# Shaping a nanobody against a UPF0237 protein

## The starting design and its seat on the target

Our target was GXZ25_00305, a UPF0237 protein from a Peptococcaceae bacterium, and our binder was a nanobody of 119 residues. Every structure and binding effect here was computed, and none was measured.

Target sequence: MLSQIDPKEPRGSRIIVTVIGPDRVGIIAGVAQVLASNKINILDISQTILQEFLVMIMVADMSGSTVDLLTLKDSLDKKGLDLGVRIEALHEDAFNFMHRI

Starting nanobody: QVQLQESGGGLVQSGGSLRLSCAASRNISDFQLMGWYRQAPGNQRELVASIFDDGRTNYVDSVKGRFTISRDIAENTVYLQMNSLNPEDTAVYYCKGIRIEYLDVYAYWGKGTQVTVSS

Here is the predicted structure of the unmutated complex.
Amino acid sequence: MLSQIDPKEPRGSRIIVTVIGPDRVGIIAGVAQVLASNKINILDISQTILQEFLVMIMVADMSGSTVDLLTLKDSLDKKGLDLGVRIEALHEDAFNFMHRI
Amino acid sequence: QVQLQESGGGLVQSGGSLRLSCAASRNISDFQLMGWYRQAPGNQRELVASIFDDGRTNYVDSVKGRFTISRDIAENTVYLQMNSLNPEDTAVYYCKGIRIEYLDVYAYWGKGTQVTVSS
Repeated sequence: MLSQIDPKEPRGSRIIVTVIGPDRVGIIAGVAQVLASNKINILDISQTILQEFLVMIMVADMSGSTVDLLTLKDSLDKKGLDLGVRIEALHEDAFNFMHRI
Repeated sequence: QVQLQESGGGLVQSGGSLRLSCAASRNISDFQLMGWYRQAPGNQRELVASIFDDGRTNYVDSVKGRFTISRDIAENTVYLQMNSLNPEDTAVYYCKGIRIEYLDVYAYWGKGTQVTVSS
């Protein structure tokens, strides 16, 4: 399902947060803590286990965020190191732009 | 479609070394994780080593200090350097890649390369 995003203009405040790494206790809680402490609302979570690895994809809304995306990425990176997982965050329009080309 | 192709397997004496290569048909920077698994006869396929897109690596205890996973982005290749091999390392070694694109997750396996360690 594709959104209608004009690549010239930033659209909305939705981000995609991805997590990959060994499945362990506290991953969801740890990521949610970072998002909540920055007043970022989680809209959707999906996850799957691929041969001992967790892949989790979150859609989140930064409209109420106390930090910008760069600062959030730094915080998520630190959390990822602590949890032994790789965490990325990108604006949703970056994916929608690639999808529309 | 994405293809992963392993090479570098073979027969080696105990204590020897081999270097496995996994060539990808697309830019390996597109994979959030790449790794090596192995399967000995009668066993389940098991993780050996993995590397994240930021360069961090993971190893199972049985290979720590002996095996090194690395990558060369310019050559689109992931490597497994295997030193101090012993007969218990005998297995088919498989390359795996996991790519996340937006909301979709793709997993890819190579066809495998045989490593045989003689005592």

Residues are numbered sequentially along each chain, without an antibody numbering scheme.

The nanobody sat mainly on the target's strands. From CDR1, Q32 and L33 lay against target I20, with L33 also meeting target F53. In CDR2, F52 covered target I20, G21, V85 and R86, while D53 and D54 formed salt bridges to that arginine. CDR3 laid I98, I100 and V105 across the strands, and its Y102 reached a target helix at E92 and F95. The framework joined in, with Y37 and W109 at target Q51 and L47 at target F53.

Each round made one mutation in the running best, which at first was this design.

## CDR2 and the start of CDR3

We began in CDR2 with T57A, which was predicted to boost binding and became the running best. Neither the threonine nor the smaller alanine kept a steady contact with the target, so the contacts did not explain the gain.

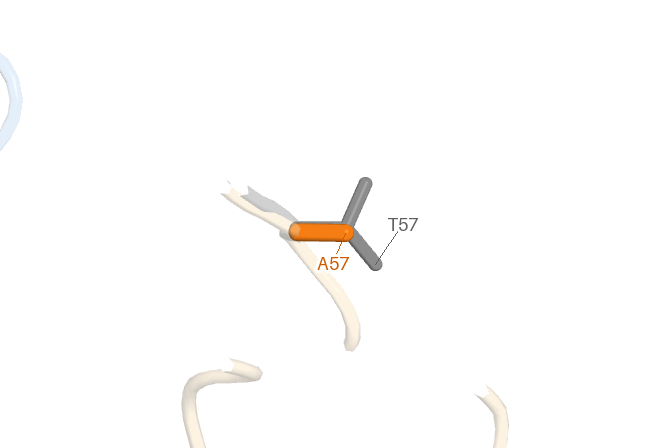
T57A with no target residue near enough to draw; in the close-ups, old side chains are gray, new ones orange and target residues blue. In every panel, a dashed line is a polar contact in that particular model; the description keeps to bonds found in a majority of the models.

Round two brought I98W in CDR3, and computed binding went down sharply. The isoleucine had nestled against target I20 and L50, whereas with tryptophan the nanobody could not be placed reliably. Both residues are hydrophobic, so the likely trouble was a large, rigid ring in a space suited to a compact side chain. I98 stayed.

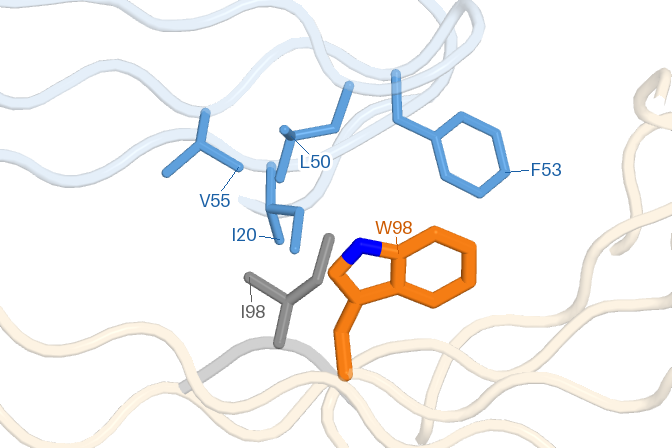
I98W with target I20, L50, F53 and V55.

Nearby in CDR3, K96Y was predicted to be tolerated, with no clear change. The lysine had hydrogen-bonded to the backbone of target L50. Tyrosine instead leaned against target Q51 and F53, while binder L103 lost touch with target I16. The new packing may have roughly paid for what was lost, and we kept the lysine.

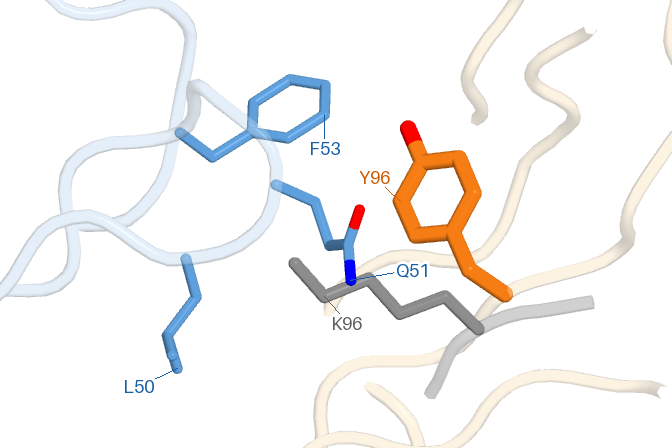
K96Y with target L50, Q51 and F53.

## CDR1, the CDR3 tip and the CDR2 rim

In CDR1, L33Y came out far behind in the prediction and was dropped. Leucine had touched both I20 and F53 on the target; tyrosine held only F53, and the whole pose shifted. Binder I100, L103 and V105 found new contacts, but Y37 lost its hydrogen bond to the backbone of target Q51, and L47 left target F53. The ring apparently did not fit where leucine had.

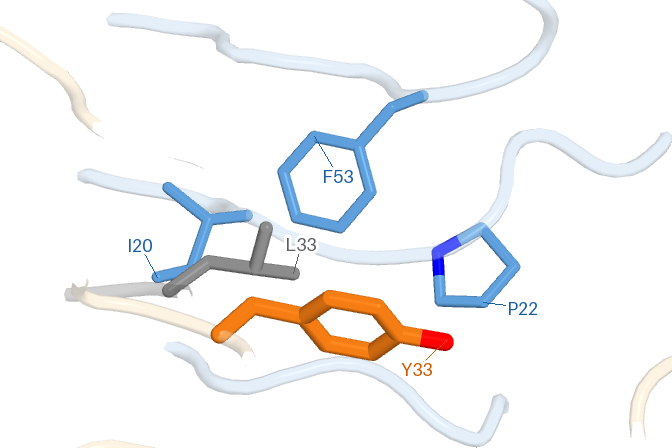
L33Y with target I20, P22 and F53.

Round five tested Y102R in CDR3, which was expected to hurt. Tyrosine had rested against target I16 and F95 and hydrogen-bonded to target E92. You might imagine arginine pairing with that glutamate, but it bonded to target N96 instead and, of the old partners, retained only F95. That seemed a poor exchange, and the tyrosine remained.

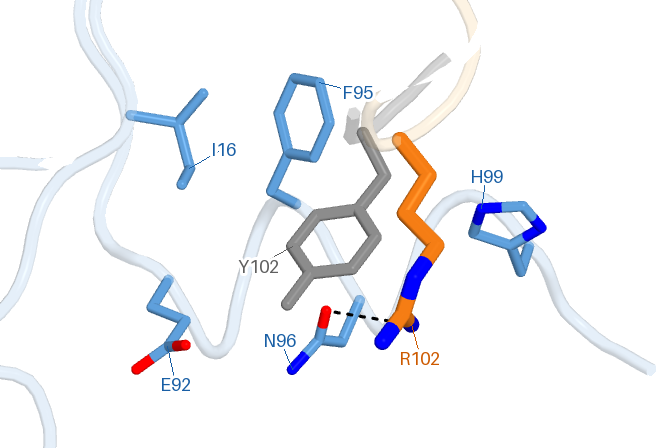
Y102R with target I16, E92, F95, N96 and H99.

Back in CDR2, R56F was predicted to be severely damaging. Arginine had lain along target L81 and hydrogen-bonded to the backbone of target V85, despite sitting near the like charge of target R86. With phenylalanine, no dependable binding arrangement emerged. A long side chain with a polar tip can both pack and donate a hydrogen bond, which probably mattered more than the repulsion. We kept R56.

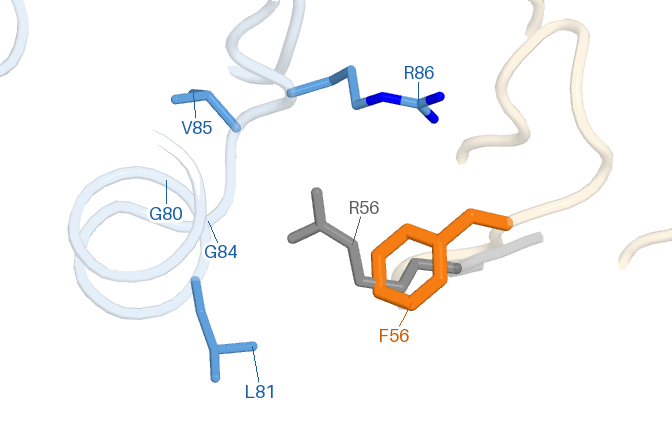
R56F with target G80, L81, G84, V85 and R86.

With D53E, also in CDR2, computed binding went down. Like aspartate, glutamate formed a salt bridge with target R86 while sitting close to the negative target E88. Farther off, binder W109 lost contact with target Q51. Lengthening the acid left the charge conflict in place and may have disturbed the fit, so it was not adopted.

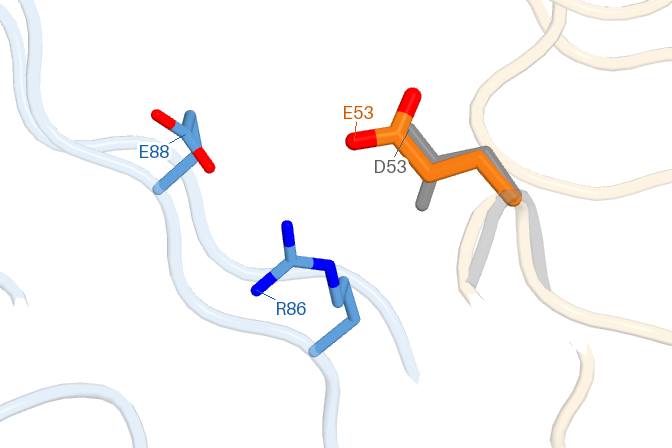
D53E with target R86 and E88.

Round eight tried L33I in CDR1, and it was predicted to diminish binding greatly. Where leucine had spanned target I20 and F53, isoleucine left the complex without a trustworthy pose. The two are isomers, but isoleucine branches closer to the backbone, which suggested that shape mattered here as well as size. The running best was unchanged.

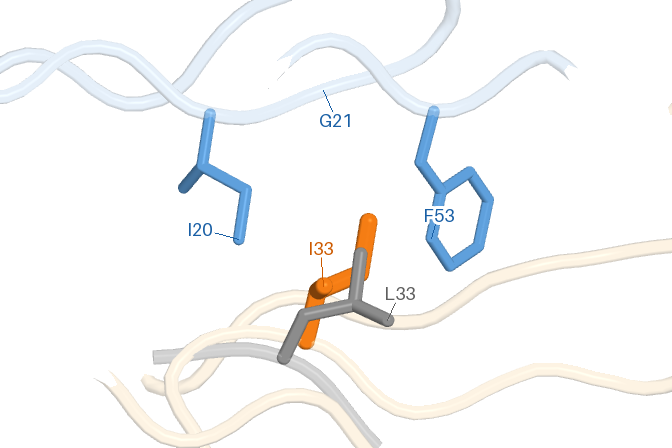
L33I with target I20, G21 and F53.

## Along CDR3 and across to the CDR2 aromatic

In CDR3, D104L finished about level with the running best in the prediction and was set aside. Aspartate had only grazed target I57, and leucine did no more. Binder R56 was no longer close to target R86, but that brought no evident benefit. A hydrophobic side chain presumably had too little surface within reach to bury.

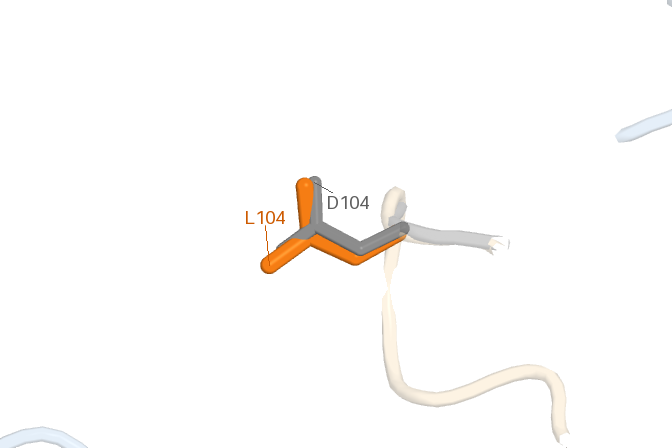
D104L, with no target residue near enough to draw.

At the same position, D104E was predicted to be tolerated, again without a gain. Glutamate likewise just brushed target I57, and binder R56 again moved away from target R86. With a longer acid and a hydrophobe performing alike, this position looked peripheral. The aspartate stayed.

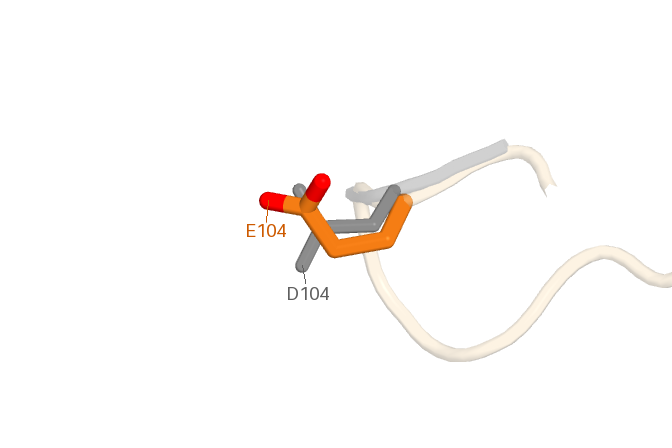
D104E, with no target residue near enough to draw.

Round eleven made F52Y in CDR2, and computed binding held about steady. Tyrosine preserved phenylalanine's contacts with target I20, G21, V85 and R86, and added a hydrogen bond to the backbone of target G84. A hydroxyl gives up water to make such a bond, which may be why it earned so little. We continued with phenylalanine.

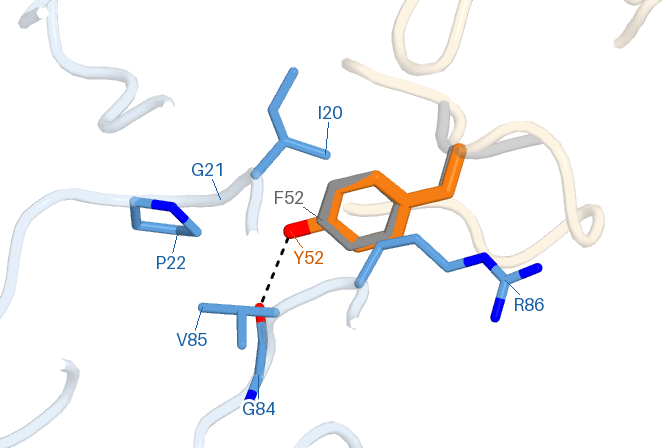
F52Y with target I20, G21, P22, G84, V85 and R86.

Returning to CDR3, Y102V came out behind in the prediction and was discarded. Valine still touched target F95 but lost tyrosine's contact with target I16 and its hydrogen bond to target E92. Binder E101 and L103 picked up target H99 and I57, respectively, while L103 left target I16 and binder Y37 and K96 lost their bonds to the target backbone. A short, nonpolar side chain apparently could not cover tyrosine's roles.

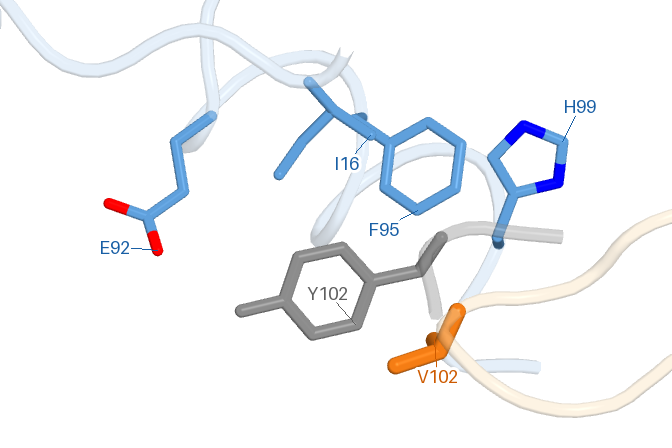
Y102V with target I16, E92, F95 and H99.

Another CDR3 mutation, I100Y, was expected to hurt badly. Isoleucine had fitted against T18, V55 and I57 on the target's strands, and with tyrosine the nanobody's placement became uncertain. As at binder position 98, an aromatic ring was probably too bulky for a closely packed spot. I100 was retained.

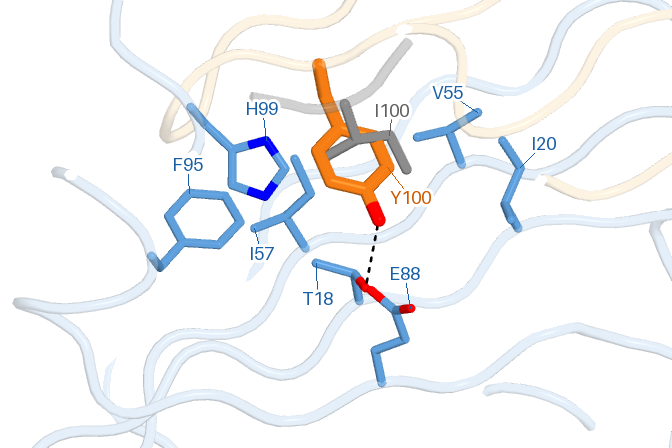
I100Y with target T18, I20, V55, I57, E88, F95 and H99.

## The CDR3 flank and the polar contacts

Round fourteen introduced A107D in CDR3. It was predicted to be advantageous and joined T57A in the running best. Alanine had scarcely reached target L50, whereas aspartate settled against it. Meanwhile binder R56 drew away from target R86, binder K96 lost its bond to the backbone of target L50, and binder L103 left target I16. The added contact may have helped, but an acid is no obvious partner for leucine, and the contacts explained this gain only partly.

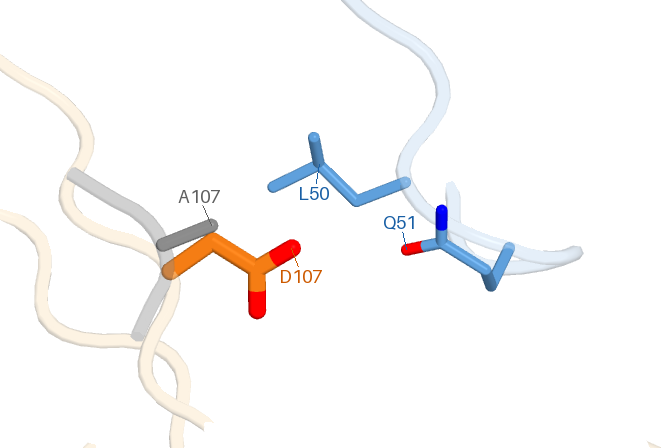
A107D with target L50 and Q51.

On that new background, Y102F was predicted to diminish binding. Removing the hydroxyl ended the hydrogen bond to target E92, and the ring left target I16 and E92, keeping only F95. Binder L103 regained target I16, but binder I100 lost target I57, and binder R56 again approached target R86. Arginine, valine and phenylalanine had all given up the E92 bond and the I16 contact, suggesting that tyrosine's ring and hydroxyl worked together. We kept it.

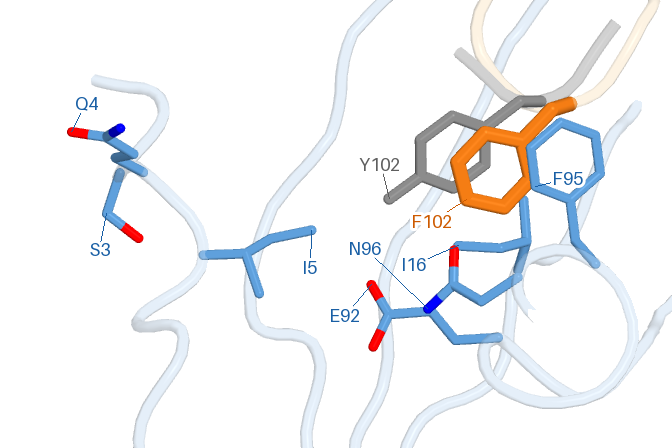
Y102F with target S3, Q4, I5, I16, E92, F95 and N96.

Then came D53N in CDR2, which came out ahead in the prediction and entered the running best. Aspartate had attracted target R86 while facing the like charge of target E88; asparagine hydrogen-bonded to both. A neutral amide can donate and accept hydrogen bonds, so it plausibly suited this mixed pair better than either acid. In the framework, Y37 traded its bond to the backbone of target Q51 for one to target E52, and both Y37 and L47 came to rest against that glutamate.

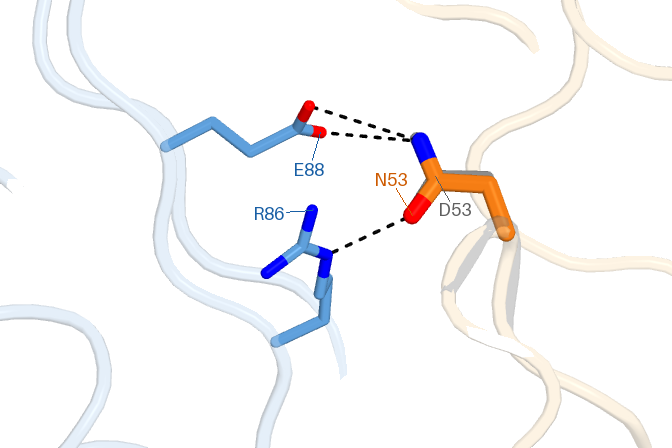
D53N with target R86 and E88.

## CDR1 against target I20 and F53

Round seventeen made L33W, and computed binding went down steeply. Tryptophan touched target I20 and F53 just as leucine had, but other contacts suffered. Binder Q32 lost target I20, Y37 lost target Q51, and L47 lost target E52, while binder R56 neared target R86 again. The large ring probably made room for itself at their expense, and it was not kept.

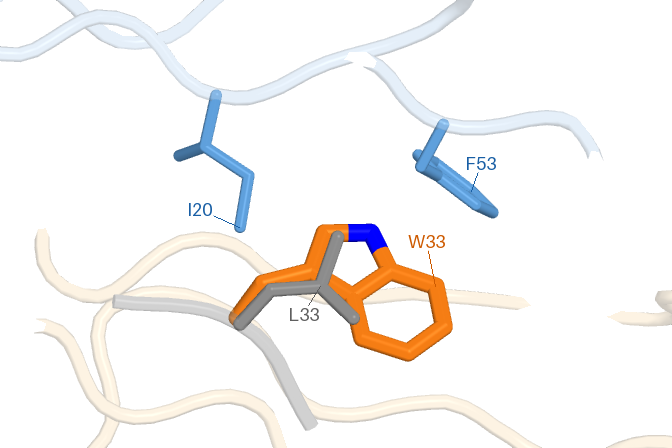
L33W with target I20 and F53.

L33I, now tested alongside A107D and D53N, was predicted to be damaging, though less severely than before. This time isoleucine maintained leucine's contacts with target I20 and F53, but binder Y37 and L47 no longer rested against target E52. Even a change in branching seemed to carry through to the framework. Leucine stayed.

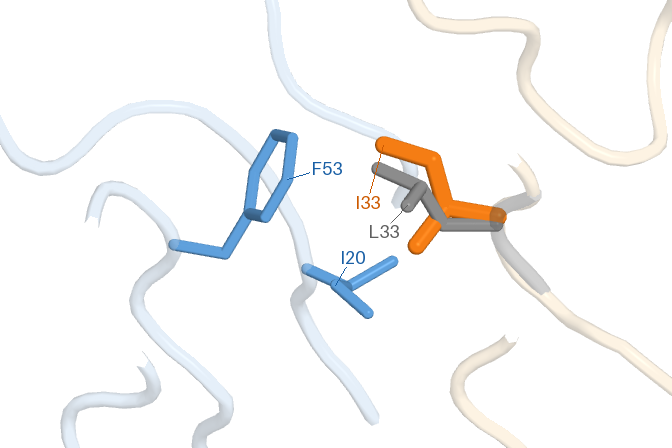
L33I with target I20 and F53.

## The whole interface

The overall best design carried T57A, D53N and A107D. It came out far ahead of the starting nanobody in the prediction, and its interface was modelled with confidence.

Final nanobody: QVQLQESGGGLVQSGGSLRLSCAASRNISDFQLMGWYRQAPGNQRELVASIFNDGRANYVDSVKGRFTISRDIAENTVYLQMNSLNPEDTAVYYCKGIRIEYLDVYDYWGKGTQVTVSS

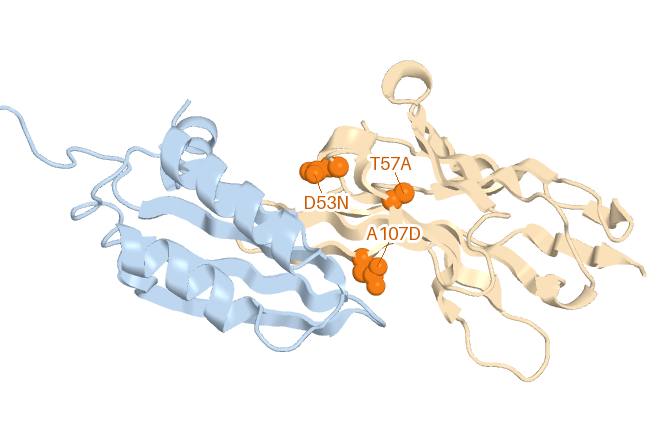
The final complex, with the target pale blue, the binder pale orange and the side chains that differ from the start as orange spheres.

So what did this target want? At the hydrophobic center, around target I20, L50, F53, V55 and I57, the predictions favored aliphatic side chains: leucine specifically at binder position 33, and isoleucine at 98 and 100. Toward the helix, they favored tyrosine at binder position 102, touching target I16 and F95 and bonding to target E92.

Around target R86, they favored a neutral amide at binder position 53, bonding to both that arginine and target E88, and arginine at 56, reaching the backbone of target V85. Binder position 52 accepted phenylalanine or tyrosine. The D54 salt bridge and the framework contacts near target Q51 and F53 persisted, though those binder residues were never varied. Alanine at binder position 57 and aspartate at 107 were preferred for less clear reasons, while 96 and 104 tolerated the substitutions tried.

Above all, the predictions favored keeping bulky rings out of binder positions 33, 98 and 100, leaving the hydrogen-bonding side chains at 56 and 102 intact, and avoiding an acid at 53, next to target E88.